Scientist: The target is the Death-on-curing protein from Bacillales: MNYISEQDIVRINAYVIEKYSPGEQKGINSYKELDSARNRPKQSLFGKDAYPTLFTKCATLCHSLIKNHPFYNANKRTALWSLIYMLRINGYKLTASEETVEEMILFIAQRDDKTINLQEHIQFISEWIERHTEKQIRS

The starting binder is a nanobody: QVQLAESGGGLVQPGGSLRLSCSASGGSFELYNMGWYRQAPGKQRELVASINYVGSGGTNYADSVKGRFTISRDNVEKRVYLEMNNLKPEDTAVYYCNAGKYSKEYWGQGTQVTVSS

This is the structural model for those sequences.
């Protein structure tokens, strides 16, 4: 299991701002929230991996980056590209169309976590990722 | 942006059964909460049944239809169904499919259900 680093996420934030919203302020607004989001896929509960599959790890990373808002700007795009990168370093490619992915990101961002069963929500996101992902044999 | 089309309405005798279908196009169907509403002449539109994006664990029914109607969804075919059993004259209405998330709703044009002897 290969994990995205904090440095990778910060580079992604800078990249997506330069590409899609030049002029917006780059960088970390809350180091605590970024550290929390980056480490959430590695959490254990009662001696067991809390997020045992690649897809549940990616789901919680993406969800945490969107909801924690660790950057000044481009948190949604940073979450998306971080998801793509984490899949890629584990040999997987996200195959959903840009429109379909944007709908999922907005779906995550717009739901109030307090009004939903969060564990079911993360599982749903994980299954969505798996359905829209294929294993790469020749990267 | 989701486009919804209802079908399966018609005339049926009391005690009969009918199955409504709602097809969805555009957008990611699996992400929406889905519902059936109805409006009888001279009455306000009312919720009949709803099903959230998780599916069968997230269903809700109006008291007047509980035990008689069943909502379900098929995310592969992008359809929502309403199985209506033991129909009564008071079930007569135009039935509307609804797709919603957070702050946005989409409506179909409706299908007439008439329960009459």
């Amino acid at each position: 299991m290969n994990y995205i680093s904090e440095q990778d996420i910060v580079r992604i934030n800078a990249y997506v701002i330069e590409k899609y919203s030049p002029g917006e302020q780059k960088g970390i607004n809350s180091y605590k929230e970024l550290d929390s989001a980056r480490n959430r896929p590695k959490q254990s509960l009662f001696g067991k991996d809390a997020y045992p599959t690649l897809f549940t790890k990616c789901a919680t990373l993406c969800h945490s980056l969107i909801k924690n808002h660790p950057f000044y700007n481009a948190n949604k795009r940073t979450a998306l590209w971080s998801l793509i990168y984490m899949l890629r370093i584990n040999g997987y490619k996200l195959t959903a169309s840009e429109e379909t992915v944007e709908e999922m990101i907005l779906f995550i961002a717009q739901r109030d976590d307090k009004t939903i069963n969060l564990q079911e929500h993360i599982q749903f996101i994980s299954e969505w990722i798996e359905r829209h992902t294929e294993k790469q044999i020749r990267s | 942006q989701v486009q919804l089309a209802e079908s399966g309405g018609g005339l049926v005798q009391p005690g009969g059964s009918l199955r409504l279908s709602c097809s969805a196009s555009g957008g990611s169907f699996e992400l929406y909460n889905m519902g059936w509403y109805r409006q009888a002449p001279g009455k306000q539109r009312e919720l009949v049944a709803s099903i959230n994006y998780v599916g069968s664990g997230g269903t809700n029914y109006a008291d007047s239809v509980k035990g008689r109607f069943t909502i379900s969804r098929d995310n592969v075919e992008k359809r929502v169904y309403l199985e209506m059993n033991n129909l009564k004259p008071e079930d007569t209405a135009v039935y509307y499919c609804n797709a919603g998330k957070y702050s946005k709703e989409y409506w179909g044009q409706g299908t007439q259900v008439t329960v009459s002897s």

Numbering runs sequentially along each chain, with no antibody scheme. What is the site like?

Colleague: It is mostly helical. The target's Met104, Leu106, Phe107, Phe124 and Trp128 offer hydrophobic surface, among polar residues such as Glu103, Gln110, Glu120, His121, Arg131 and His132. Arg111 and Ile116 lie in loops. Every structure and binding effect here is a model's prediction, with no assay behind it. The starting nanobody, our first reference, has no reliable docking position.

Scientist: How would binding shift if the binder took on glycine 27 to leucine in CDR1 and lysine 101 to arginine in CDR3?

Colleague: It would probably strengthen, making this candidate the reference. The binder now settles into place, with Arg101 lying against the target's Glu103 and Phe107 and forming a salt bridge to Glu103. Arginine's flat, charged tip plausibly suits an acid beside an aromatic ring. Leu27 makes no lasting contact, though it could help by shaping its loop.

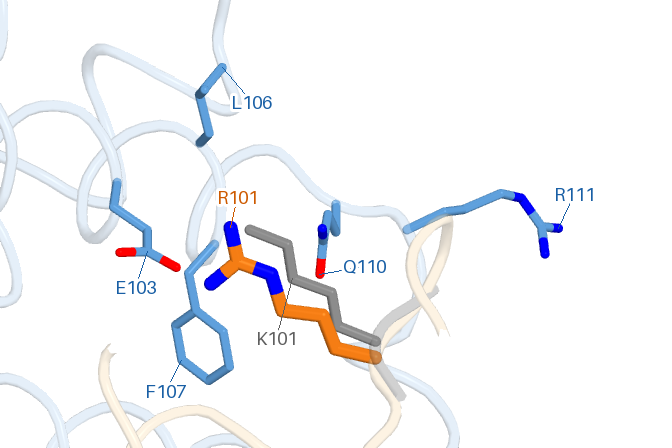
Lysine 101 to arginine near target Glu103 and Phe107, with the old side chain gray, the new one orange and target residues blue. Throughout, dashed lines are the polar contacts of just the one model drawn; the discussion ignores those that don't recur across predictions.

Scientist: Estimate the effect of glutamate 30 to valine, tyrosine 53 to arginine and tyrosine 102 to phenylalanine, one in each CDR.

Colleague: They likely impair binding severely, and the model can no longer place the binder. In the reference, Glu30 hydrogen-bonds to target Trp128, and Tyr102 rests on target Gln110. Tyr53 nestles against the target's Phe107, Ile116 and Phe124 while hydrogen-bonding to His121. Valine cannot make the Trp128 bond, and arginine may put a charge somewhere too hydrophobic.

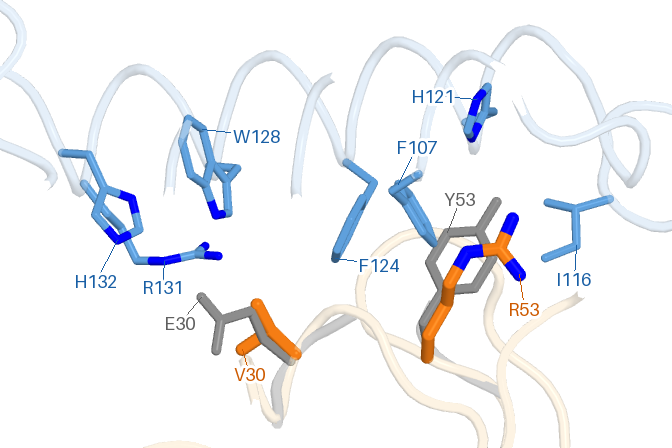
Tyrosine 53 to arginine and glutamate 30 to valine, overlaid on the reference pose near target Phe107, His121 and Trp128.

Scientist: Is a candidate with serine 28 to lysine, glutamate 30 to tyrosine and leucine 31 to valine, all in CDR1, worse than the reference?

Colleague: Yes, it is predicted to be far worse, with no dependable pose. Ser28 normally hydrogen-bonds to target Glu103, and Leu31 touches the target's Glu103, Met104, Phe107 and Phe124. Altering both along with Glu30 may disturb too much of the loop's grip at once.

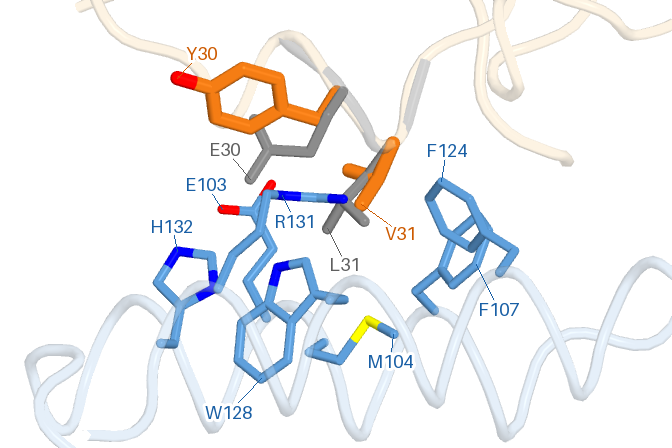
Glutamate 30 to tyrosine and leucine 31 to valine, overlaid on the reference pose near target Met104, Phe107 and Trp128.

Scientist: What do asparagine 52 to arginine, tyrosine 53 to leucine and tyrosine 102 to methionine do to binding?

Colleague: They weaken it sharply in the prediction, leaving the docking uncertain. Asn52 in CDR2 sits against target Ile116, where a long, charged arginine may fit poorly. Leucine keeps position 53 hydrophobic but cannot hydrogen-bond to target His121.

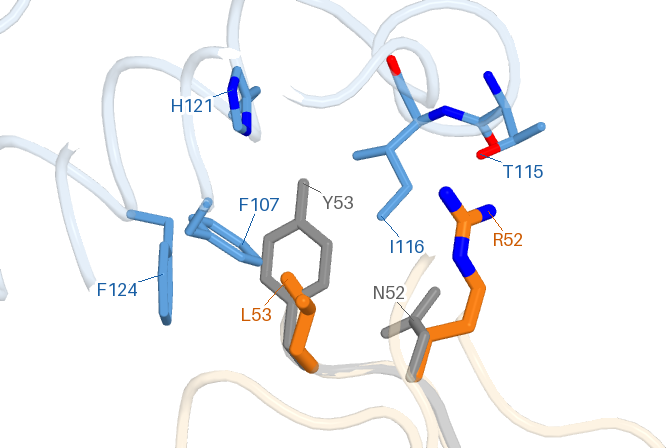
Tyrosine 53 to leucine and asparagine 52 to arginine, overlaid on the reference pose near target Ile116, His121 and Phe124.

Scientist: How would binding respond to glutamate 30 to phenylalanine, tyrosine 32 to lysine and tyrosine 53 to histidine?

Colleague: It would likely weaken greatly, and no convincing pose emerges. Tyr32 only grazes target Glu103, so the other losses look more suspect. Phenylalanine cannot replace Glu30's hydrogen bond, and histidine is shorter and less hydrophobic than Tyr53.

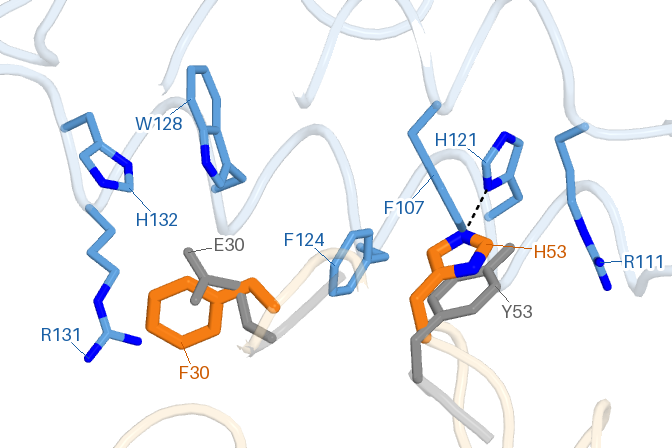
Tyrosine 53 to histidine and glutamate 30 to phenylalanine, with target Phe107, His121, Phe124 and Trp128.

Scientist: Do glutamate 30 to leucine and tyrosine 53 to tryptophan improve, impair or maintain binding?

Colleague: They likely impair it badly, with the binder's placement unresolved. Leucine gives up the bond to target Trp128. Tryptophan is aromatic, but it is wider than tyrosine and may not offer its hydrogen-bonding group where target His121 can use it.

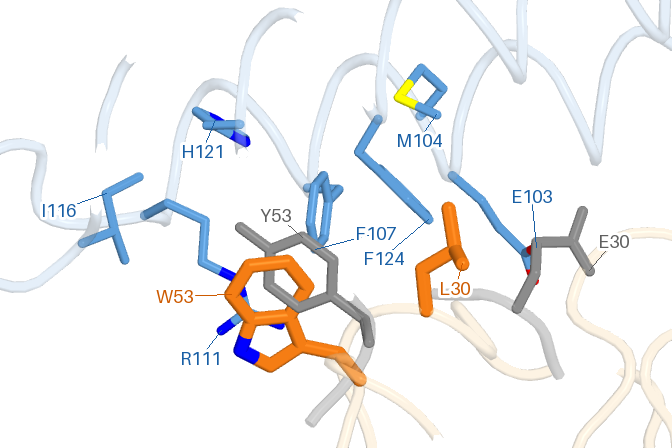
Tyrosine 53 to tryptophan and glutamate 30 to leucine, with target Met104, Phe107, His121 and Phe124.

Scientist: Does a candidate with serine 28 to alanine and arginine 101 to tyrosine bind worse than the reference?

Colleague: Yes, much worse by prediction, and it has no trustworthy pose. Both original side chains engage target Glu103, serine by a hydrogen bond and arginine by a salt bridge. The replacements lack that hydroxyl and that charge, respectively, which suggests the acid needs its partners.

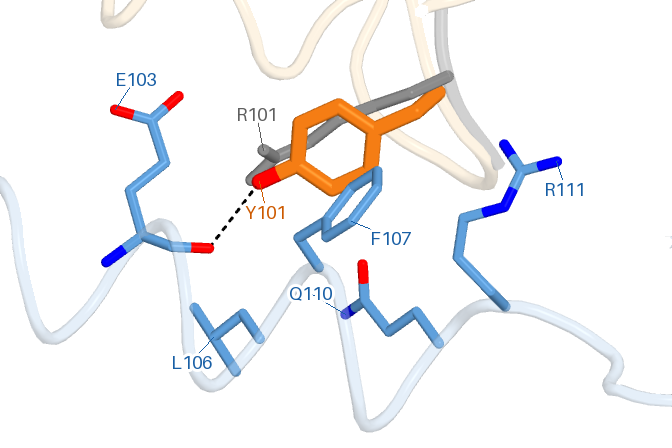
Arginine 101 to tyrosine, with target Glu103, Phe107 and Gln110.

Scientist: What do asparagine 33 to aspartate in CDR1, and valine 54 to leucine and glycine 57 to threonine in CDR2, do to binding?

Colleague: They strengthen predicted binding, and this becomes the reference. Asn33 had no stable partner, whereas the similarly sized but negative Asp33 forms a salt bridge with target Arg111. Val54 touched target Ile116, and the longer leucine instead reaches the target's Glu120 and Phe124. Thr57 touches and hydrogen-bonds to Glu120, where glycine made no lasting contact. Any of these could contribute.

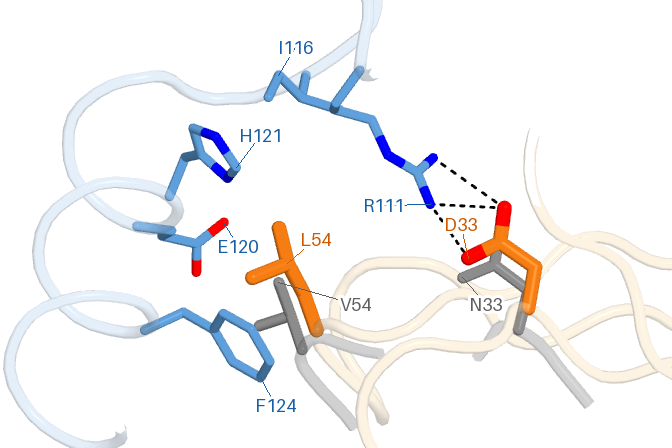
Valine 54 to leucine and asparagine 33 to aspartate, with target Arg111, Ile116, Glu120 and Phe124.

Scientist: How would binding shift with tyrosine 53 to phenylalanine, leucine 54 to phenylalanine and tyrosine 102 to isoleucine?

Colleague: It would probably fall steeply, as the pose becomes unreliable. Position 53 loses only its hydroxyl, and with it the bond to target His121. However, a ring at 54 may crowd target Phe124, and the contact of 102 with target Gln110 is also at stake, so the hydroxyl's share is unknown.

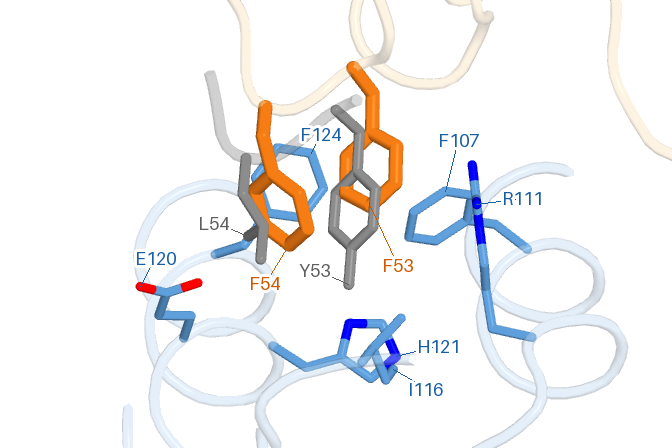
Tyrosine 53 and leucine 54 each changed to phenylalanine, with target Phe107, Glu120, His121 and Phe124.

Scientist: Estimate what follows from leucine 31 to tyrosine and tyrosine 53 to leucine.

Colleague: Binding is likely much impaired, and the model finds no firm placement. Both reference residues press on the target's Phe107 and Phe124. Moving the ring from 53 to 31 may overfill one spot and underfill the other, while forfeiting the bond to target His121.

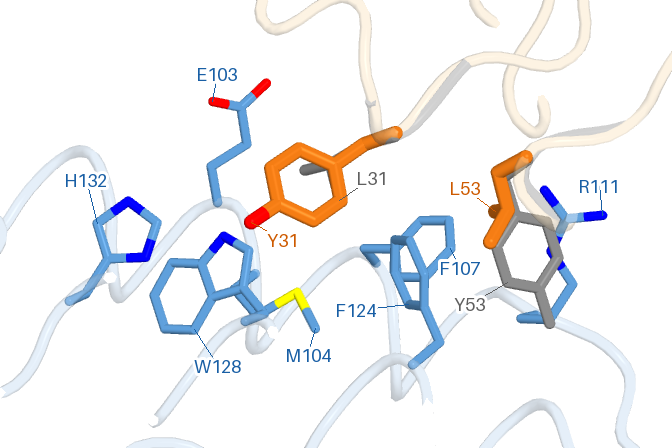
Leucine 31 to tyrosine and tyrosine 53 to leucine, overlaid on the reference pose near target Phe107 and Phe124.

Scientist: Is a candidate with leucine 31 to valine, plus tyrosine 102 to glycine and lysine 104 to alanine in CDR3, worse than the reference?

Colleague: No, it is predicted to be better and takes over as the reference. Val31 keeps the target's Phe107 and Phe124 but lets go of Glu103. Gly102 only brushes target Gln110, where tyrosine rested, and binder position 104 has no steady partner before or after.

Ser28 now leans on target Glu103, bonding through its backbone instead of its side chain, and Glu30 gains a hydrogen bond to target Trp128. Leu54's contact and Thr57's bond with target Glu120 disappear. Smaller side chains may let the loops reseat. Val31 also appeared in an earlier, unsuccessful candidate, so its companions evidently matter.

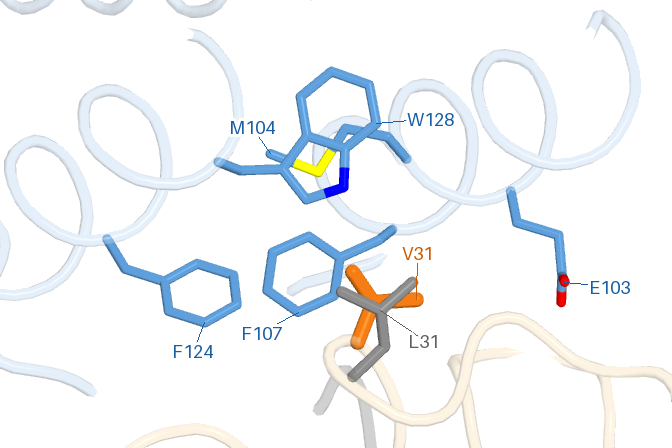
Leucine 31 to valine, with target Glu103, Phe107 and Phe124.

Scientist: What do valine 31 to phenylalanine, leucine 54 to isoleucine and arginine 101 to lysine do to binding?

Colleague: They weaken it greatly in the model, although the binder still docks. Phe31 spreads onto the target's Glu103, Met104 and Trp128, and Ile54 and Thr57 reach target Glu120. But Arg101 lay along the target's Glu103, Leu106 and Phe107, with a salt bridge to Glu103 and a hydrogen bond to Gln110, while lysine merely skims Phe107 and Gln110. Glu30 also stops resting on Trp128. The added contacts apparently cannot offset these losses.

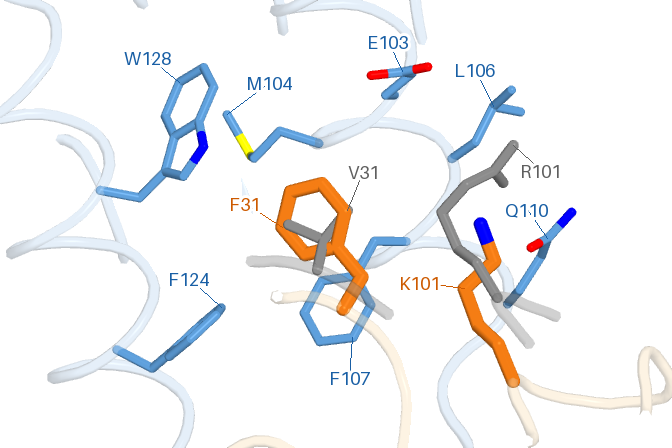
Valine 31 to phenylalanine and arginine 101 to lysine, with target Glu103, Phe107, Gln110 and Trp128.

Scientist: How would binding move with serine 28 to glycine, glutamate 30 to aspartate and glycine 102 to isoleucine?

Colleague: It would likely drop a long way, though a pose remains. The shorter Asp30 keeps Glu30's contact with target Trp128 and salt bridge to Arg131, but loses its hydrogen bonds to Trp128 and His132. Gly28 hardly meets target Glu103, and Tyr32 loses its hold there too. Ile102 gains contact with target Gln110, yet binder Ser103's backbone bond to that residue goes. Extra packing seems a poor trade for these hydrogen bonds.

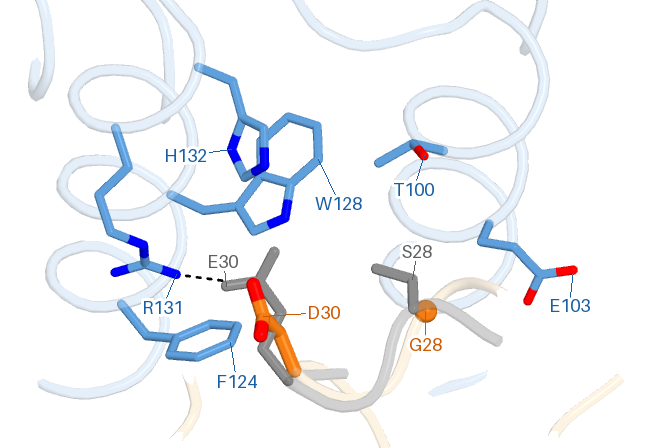
Glutamate 30 to aspartate and serine 28 to glycine, with target Glu103, Trp128, Arg131 and His132.

Scientist: Estimate the effect of leucine 54 to proline, arginine 101 to lysine and glycine 102 to leucine.

Colleague: They likely impair binding heavily, and no credible pose survives. Lysine again seems unable to match arginine's hold on the target's Glu103 and Gln110. Proline may bend CDR2 away from target Phe124, and leucine removes glycine's flexibility from CDR3.

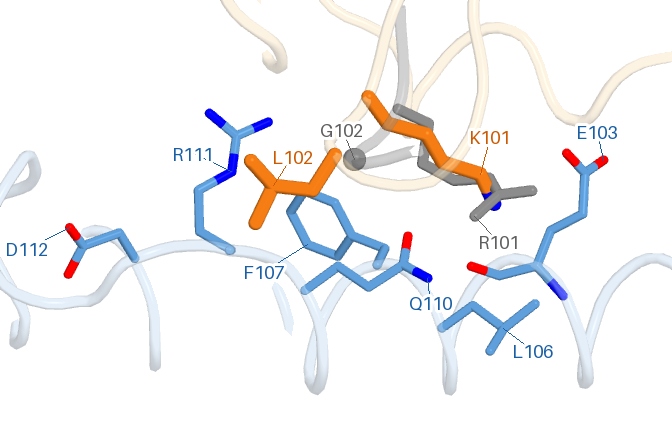
Arginine 101 to lysine and glycine 102 to leucine, overlaid on the reference pose near target Glu103, Phe107 and Gln110.

Scientist: Is a candidate with serine 28 to glycine, tyrosine 53 to glycine and leucine 54 to histidine worse than the reference?

Colleague: Yes, far worse in the prediction, with no settled docking. Glycine removes the tyrosine that spans the target's Phe107, Arg111, His121 and Phe124, probably leaving a gap. Histidine puts a polar ring beside Phe124, and Gly28 may again loosen the hold on target Glu103.

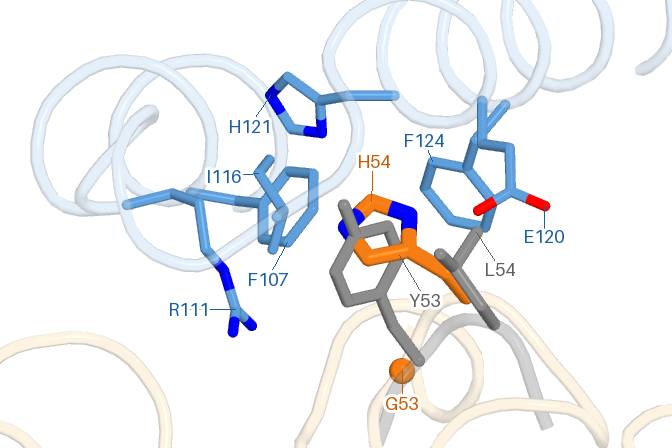
Leucine 54 to histidine and tyrosine 53 to glycine, overlaid on the reference pose near target Phe107, His121 and Phe124.

Scientist: Which design comes out best overall?

Colleague: The one carrying Leu27, Val31, Asp33, Leu54, Thr57, Arg101, Gly102 and Ala104. It has a confidently modelled interface and is predicted to bind far better than the start: QVQLAESGGGLVQPGGSLRLSCSASGLSFEVYDMGWYRQAPGKQRELVASINYLGSTGTNYADSVKGRFTISRDNVEKRVYLEMNNLKPEDTAVYYCNAGRGSAEYWGQGTQVTVSS

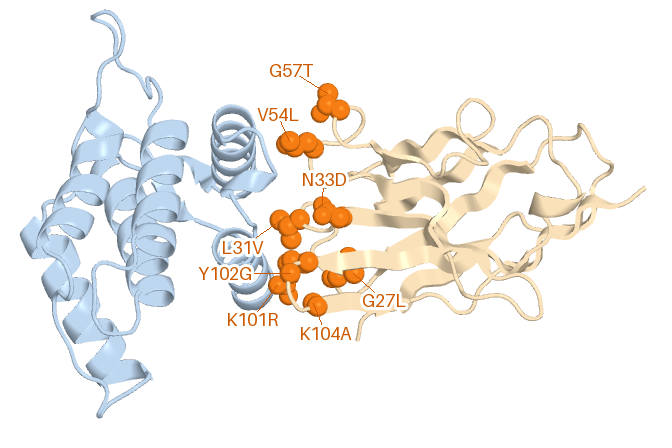
The final complex, with the target pale blue, the binder pale orange and side chains that differ from the start as orange spheres.

Scientist: So what does this target want from a binder?

Colleague: The predictions favor a hydrophobic core ringed by well-matched polar partners. The binder's Tyr53 and the aliphatic Val31 cover the target's Phe107 and Phe124, with Leu54 adding to Phe124 and the tyrosine bonding to His121. Around them, Arg101 pairs with target Glu103, which Ser28 and Tyr32 also hydrogen-bond. Glu30 reaches the target's Trp128, His132 and Arg131, Asp33 pairs with target Arg111, and Arg101 and binder Ser103 bond to target Gln110.

They disfavor replacing Tyr53, Glu30, Ser28 or Arg101, even with close relatives, and putting rings at 31 or 54. Glycine suffices at 102. Since changes always come in groups, each single-position preference is an inference, but the pattern favors keeping the salt bridges and hydrogen bonds over adding bulk.